# Designing a minibinder against a phage head-tail connector protein

The target is a phage head-tail connector protein from Salimicrobium.

Target sequence: MEEQELVGEVMKRMQSNTEKHRDYIQTMVPDFLEIAEQQTNNSFHATMPRSVIQFIAGAIDHKLTVTPGVKSRSMGDVSYSYQTEYPKSLNKLLRPYKRVKLHG

Starting minibinder: SEKEYINFLYELADYLESVGFKEYAEEVIKVAKNGFNKKHVKAFQQIADDIADDIADDIADADADADVEIKIKTAKNYYTLLKRFIAYLESQ

Here is the predicted structure of the unmutated complex.
Amino acid sequence: MEEQELVGEVMKRMQSNTEKHRDYIQTMVPDFLEIAEQQTNNSFHATMPRSVIQFIAGAIDHKLTVTPGVKSRSMGDVSYSYQTEYPKSLNKLLRPYKRVKLHG
Amino acid sequence: SEKEYINFLYELADYLESVGFKEYAEEVIKVAKNGFNKKHVKAFQQIADDIADDIADDIADADADADVEIKIKTAKNYYTLLKRFIAYLESQ
């Protein structure tokens, strides 16, 4: 799947205002795709499962709700550690595609 | 015995598929067919860690539901047996 096609599919599945945050979404899609590939030991360039698209969409939605640049909900310094964090419940979307190299 | 571990690997594969770890299940079947040794330890440890994460998530979601309690018990059983298998591999 081409990157721009992937961005479009991710935006369709998001709850956030995707037009307002288009540039951020375009930036974060490849980052969360890489996280999904690292978490699964898999590659999704040839085949892109809908569950992986949903993972990326949910992860970006989370980032937009917890790091908006509005400090009304922040009780302290927002650190770099939140840049790639996502709700662990999303890991279930990756479960079918987790691989190990047992045979070489 | 090695036959008992081969039978365990097929049962583990069925369990992994039933909870959604489909590619893990396929790889475990390959190991059951092709043989296992110490170099498989890291891969099986990763599978064990993911089962442990599922147990933790199910406990966090549990509201005294009997189905969740059965799911947790089953997962703990496979986790325990898998840790025994890993220890066996490490001893080889």

Every structure and outcome here is a computational prediction, untested by experiment.

## Step 1: Positions 43 and 47

Problem: What does p.Ala43Tyr + p.Ile47Ala do in the binder's third helix?

Solution: It is predicted to impair binding. Neither design docks convincingly, so contacts cannot explain the difference. The starting design remains the incumbent, the best so far.

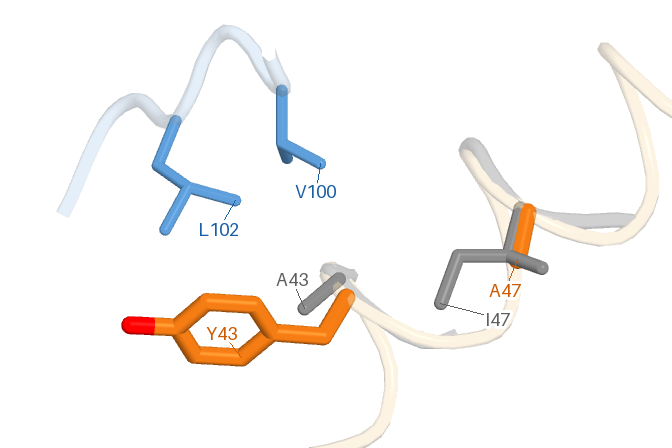
p.Ala43Tyr + p.Ile47Ala near target Val100 and Leu102, with the old binder laid onto the new pose (old side chains gray, new orange, target blue). Throughout, dashed lines are the polar contacts of just the one model drawn; some don't hold up in repeat predictions, and the text doesn't count them.

## Step 2: Position 23

Problem: How does p.Glu23Leu, in the second helix, fare?

Solution: It is predicted to boost binding greatly and becomes the incumbent. A credible pose emerges, with Leu23 against target Pro96, Tyr97, Lys98 and Arg99. Lysine and arginine have greasy stems beneath their charged tips, so this stretch probably suits leucine better than a carboxylate.

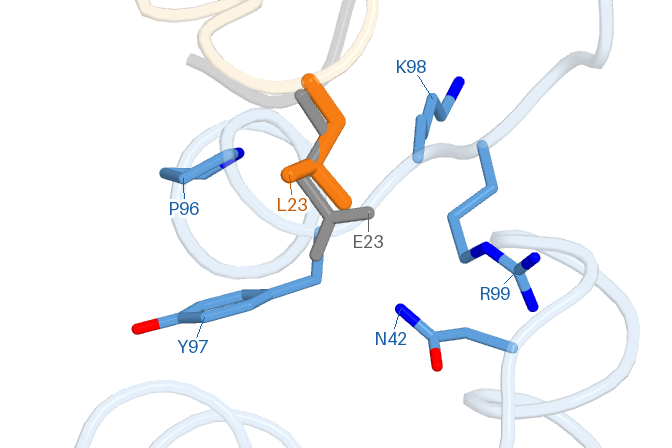
p.Glu23Leu beside target Pro96 to Arg99.

## Step 3: Positions 40, 50 and 57

Problem: What follows from p.His40Ser + p.Asp50Val + p.Asp57Glu, along the third helix?

Solution: The variant is a poorer predicted binder. Ser40 gives up histidine's packing on target Leu102 and His103, and Val50 forfeits a salt bridge to target Lys98. These losses apparently outweigh the gains, including Glu57's hydrogen bond to target Asn91.

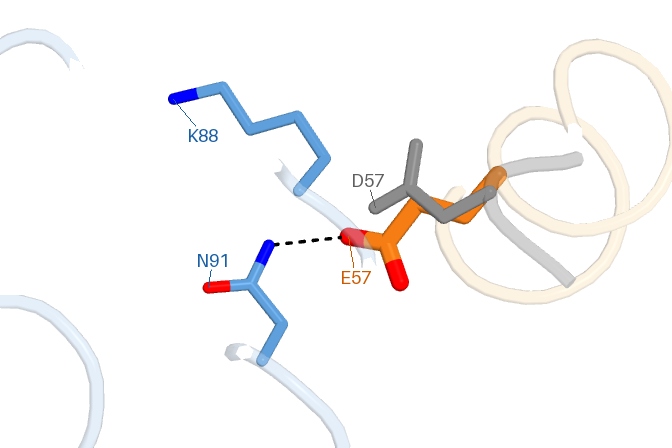
p.Asp57Glu near target Lys88 and Asn91.

## Step 4: Positions 21, 23 and 61

Problem: What about p.Phe21Ser + p.Leu23His + p.Asp61Gly?

Solution: Predicted binding diminishes sharply, and the pose becomes unreliable. In the incumbent, loop residue Phe21 rests on target Arg95 and Leu23 lines the adjoining stretch, while Asp61 has no lasting contact. Making both hydrophobic residues polar is the likely cause.

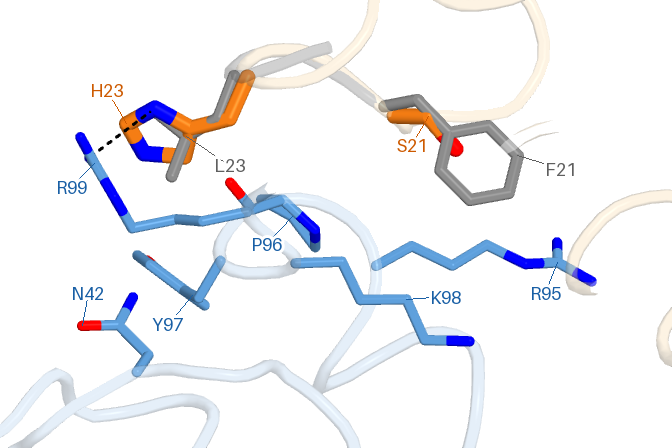
p.Phe21Ser + p.Leu23His near target Arg95 to Arg99.

## Step 5: Position 23

Problem: How does p.Leu23Asn compare?

Solution: It is predicted to impair binding. Asn23 hydrogen-bonds to the backbone of target Pro96, which binder Lys22 now also touches, but leucine's broad packing disappears. Nonpolar coverage seems worth more here than the hydrogen bond.

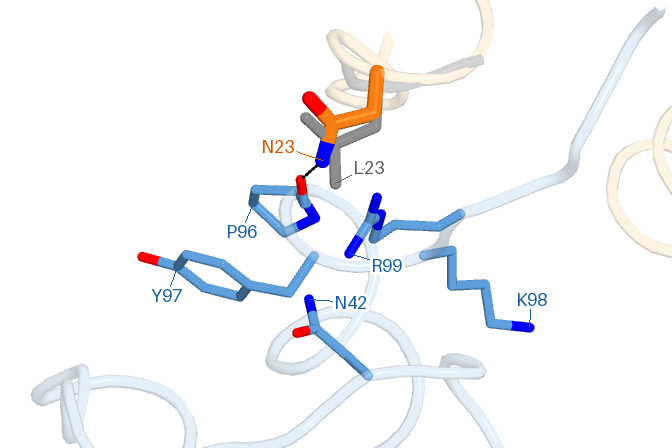
p.Leu23Asn beside target Pro96 to Arg99.

## Step 6: Positions 21, 22 and 54

Problem: What is the effect of p.Phe21Trp + p.Lys22Ala + p.Asp54Arg?

Solution: The result is a poorer predicted binder. Trp21 reaches target Lys98 as well as Arg95, and Ala22 loses only a glancing contact. On the third helix, however, Arg54 replaces a salt bridge to target Arg95 with probable repulsion. Binder Val19's backbone hydrogen bond to that arginine also goes.

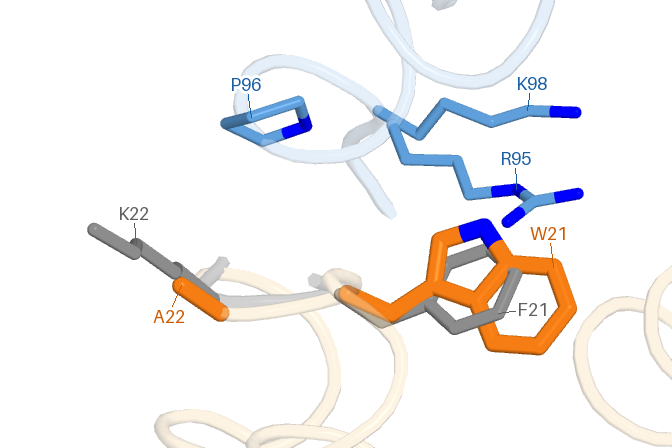
p.Phe21Trp + p.Lys22Ala near target Arg95, Pro96 and Lys98.

## Step 7: Positions 24, 27 and 44

Problem: Does p.Tyr24Phe + p.Glu27Arg + p.Phe44Trp help or hurt?

Solution: It is predicted to diminish binding. Phe24 preserves tyrosine's packing on target Lys98 to Val100, but Arg27 only grazes Val100 and Leu102, where glutamate packed. Binder positions 31, 40 and 44 all lose hold of Leu102, which may explain the decline.

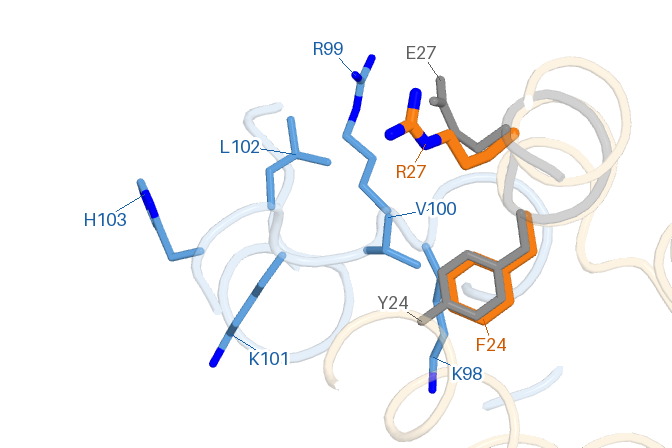
p.Tyr24Phe + p.Glu27Arg along target Lys98 to His103.

## Step 8: Position 23

Problem: What happens with p.Leu23Lys?

Solution: This is a far poorer predicted binder, with no trustworthy pose. Lysine puts a positive charge where leucine lay beside target Lys98 and Arg99, plausibly adding repulsion to the loss of packing.

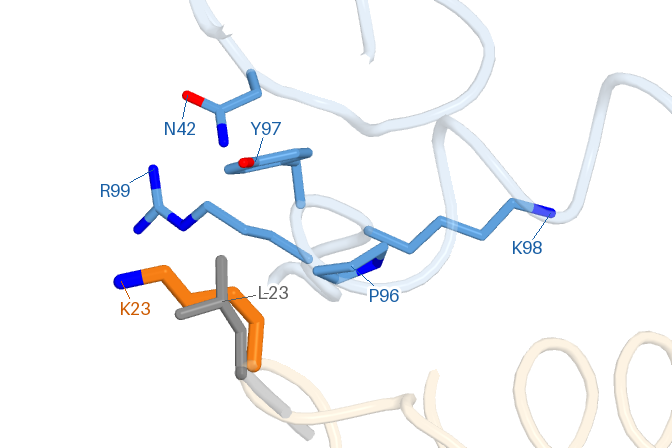
p.Leu23Lys beside target Pro96 to Arg99.

## Step 9: Positions 43, 50 and 54

Problem: How does the third helix respond to p.Ala43Ile + p.Asp50Tyr + p.Asp54Gln?

Solution: The combination is predicted to impair binding severely, and docking becomes uncertain. It removes the acids that paired with target Lys98 and Arg95. Isoleucine may also crowd target Val100 and Leu102, where alanine fitted.

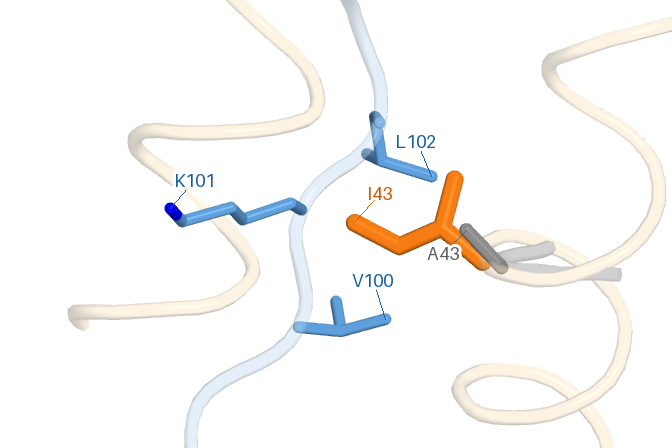
p.Ala43Ile near target Val100 to Leu102, with the variant laid onto the earlier pose.

## Step 10: Positions 21, 22 and 61

Problem: What comes of p.Phe21Leu + p.Lys22Gln + p.Asp61Glu?

Solution: Predicted binding is essentially unchanged, so the incumbent stays. Leu21 keeps the contact with target Arg95 and adds Lys98, Gln22 skims target Pro96 as lysine did, and Glu61 reaches target Ser89. Position 21 seems not to require an aromatic ring.

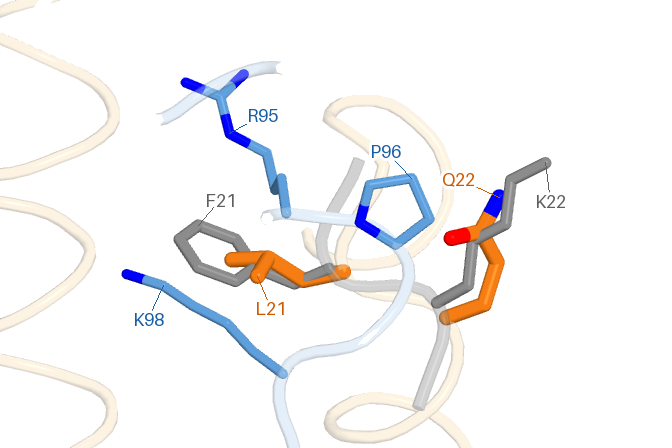
p.Phe21Leu + p.Lys22Gln near target Arg95, Pro96 and Lys98.

## Step 11: Positions 19 and 77

Problem: What does p.Val19Leu + p.Asn77Arg do, in the first and fourth helices?

Solution: It is predicted to improve binding, and both mutations carry forward. The contacts do not show why: residue 19 keeps its backbone hydrogen bond to target Arg95, and residue 77 stays off the interface.

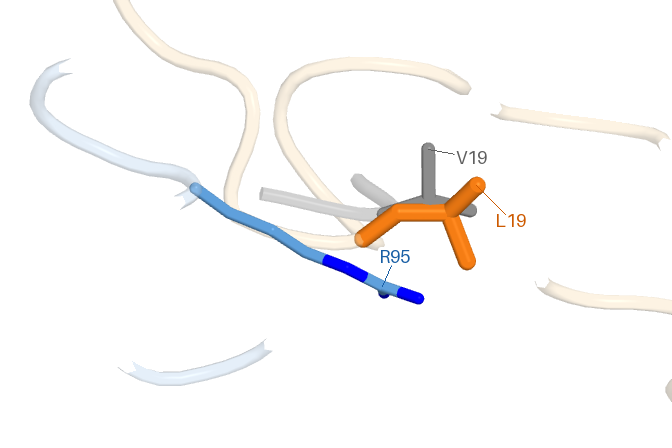
p.Val19Leu beside target Arg95.

## Step 12: Positions 21 and 23

Problem: How does p.Phe21Gln + p.Leu23Ile fare?

Solution: Predicted binding diminishes steeply, leaving no dependable pose. Polar glutamine may cover target Arg95 less well than phenylalanine, or isoleucine's branching may fit Tyr97 to Arg99 less well than leucine. The pair cannot separate these explanations.

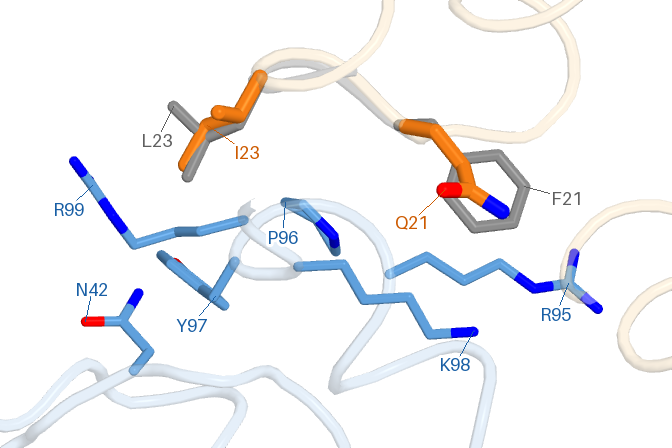
p.Phe21Gln + p.Leu23Ile near target Arg95 to Arg99.

## Step 13: Positions 43, 54 and 58

Problem: What about p.Ala43Glu + p.Asp54Lys + p.Asp58Glu?

Solution: The variant is a much poorer predicted binder. Residue 43 shifts from target Leu102 to Val100, and residue 58 loses a faint touch on target Lys92. Lys54 sets like charge against target Arg95, which loses its hydrogen bond to binder Leu19. Binder Asp57 takes over the salt bridge, apparently without compensating.

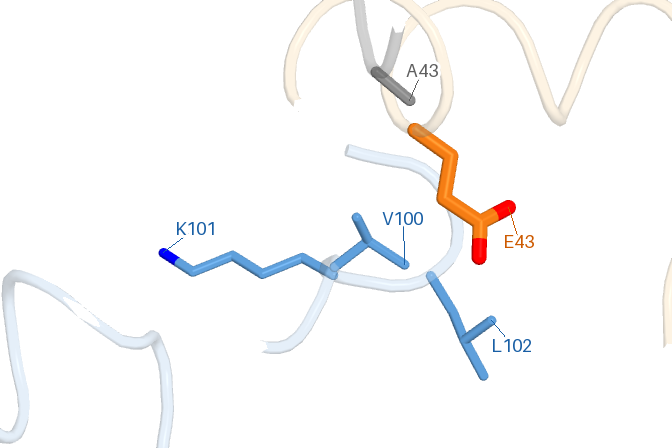
p.Ala43Glu near target Val100 to Leu102.

## Step 14: Positions 27, 75 and 83

Problem: What follows from p.Glu27Tyr + p.Ala75Gly + p.Lys83Met?

Solution: The trio is predicted to boost binding and joins the incumbent. Tyr27 packs on target Val100, as binder Ile47 now does, and binder Gln46 hydrogen-bonds to the backbone of target Arg99 and Lys101. Packing on target Leu102 recedes. Tyrosine may suit the nonpolar valine, though the fourth-helix mutations, which make no steady contact, could also contribute.

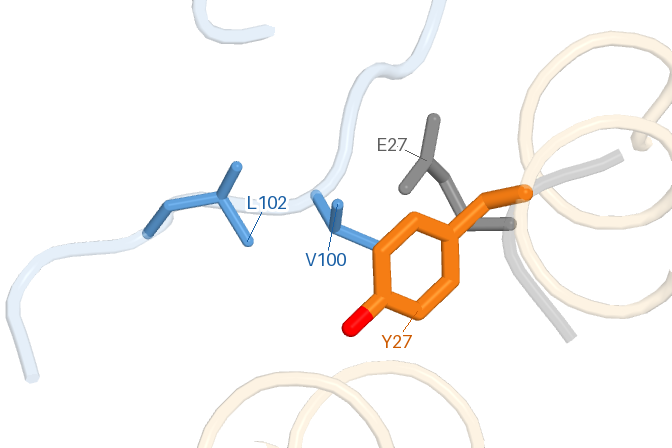
p.Glu27Tyr near target Val100 and Leu102.

## Step 15: Positions 24 and 50

Problem: What is the effect of p.Tyr24Phe + p.Asp50Arg?

Solution: It is predicted to impair binding heavily. Phe24 again retains its packing, so suspicion falls on Arg50, which touches target Lys98 but cannot form aspartate's salt bridge. Binder Ala43 also loses target Val100, and binder Gln46 its bond to target Arg99.

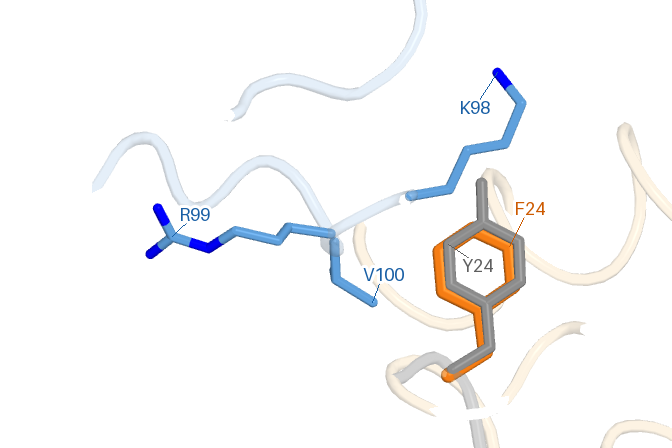
p.Tyr24Phe beside target Lys98 to Val100.

## Step 16: Positions 20, 41 and 42

Problem: How does p.Gly20Asp + p.Val41Ala + p.Lys42Asp compare?

Solution: This is a better predicted binder and becomes the incumbent. Loop residue 20 still only brushes target Arg95 and Pro96, and residue 41 stays clear. Asp42 trades lysine's packing on target His103 for light contact with Lys101 and His103. Binder Gln46 gains packing on Lys101 but loses its bond to target Arg99. Added negative charge may complement this basic segment, though no new salt bridge appears.

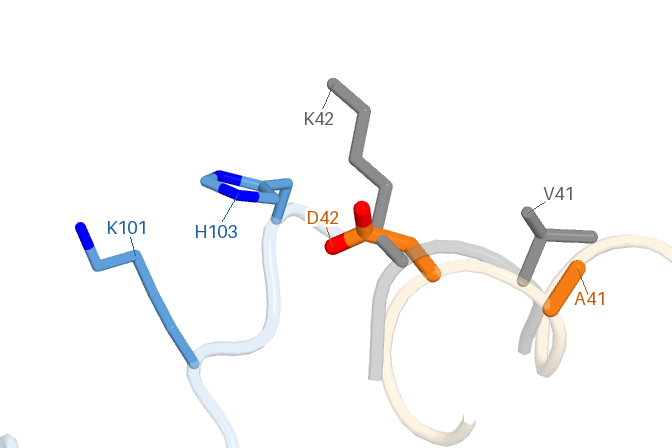
p.Val41Ala + p.Lys42Asp near target Lys101 and His103.

## Step 17: Positions 46 and 50

Problem: What happens with p.Gln46Arg + p.Asp50Thr?

Solution: It is predicted to diminish binding substantially. Arg46 abandons glutamine's packing and backbone hydrogen bond at target Lys101, while Thr50 merely grazes target Lys98, without the salt bridge. Both losses probably matter.

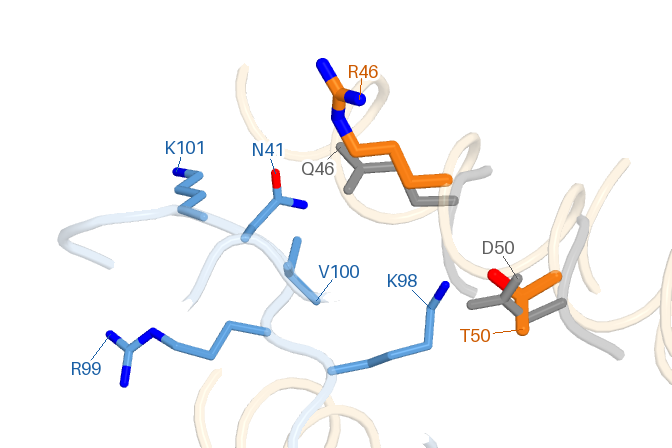
p.Gln46Arg + p.Asp50Thr near target Lys98 to Lys101.

## The resulting design

The best design comes from step 16 and retains the mutations of steps 2, 11 and 14. It is a far better predicted binder than the start, with a confidently modelled interface.

Final sequence: SEKEYINFLYELADYLESLDFKLYAEYVIKVAKNGFNKKHADAFQQIADDIADDIADDIADADADADVEIKIKTGKRYYTLLMRFIAYLESQ

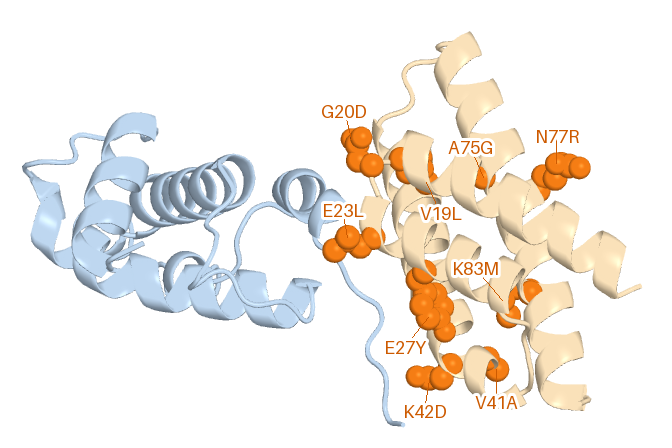
The final complex, with the target pale blue, the binder pale orange and side chains that differ from the start as orange spheres.

## What this target wants

The predictions favor nonpolar packing along the target's Arg95 to Lys101 stretch, with acids meeting its positive charges. Binder Leu23, against target Tyr97 to Arg99, has the clearest support because it was varied alone. Around it, the models favor a hydrophobic residue at 21 over target Arg95, an aromatic at 24 along Lys98 to Val100, and Tyr27, small Ala43 and Ile47 around Val100.

On the polar side, binder Asp50 pairs with target Lys98 and binder Asp54 with target Arg95. Binder Gln46 hydrogen-bonds to the target backbone at Lys101, and the binder backbone at 19 bonds to target Arg95.

The predictions argue against polar or charged residues at 23 and, less cleanly because mutations came in groups, against polar residues at 21, larger ones at 43, arginine at 46, and giving up the acids at 50 and 54, particularly for positive charges.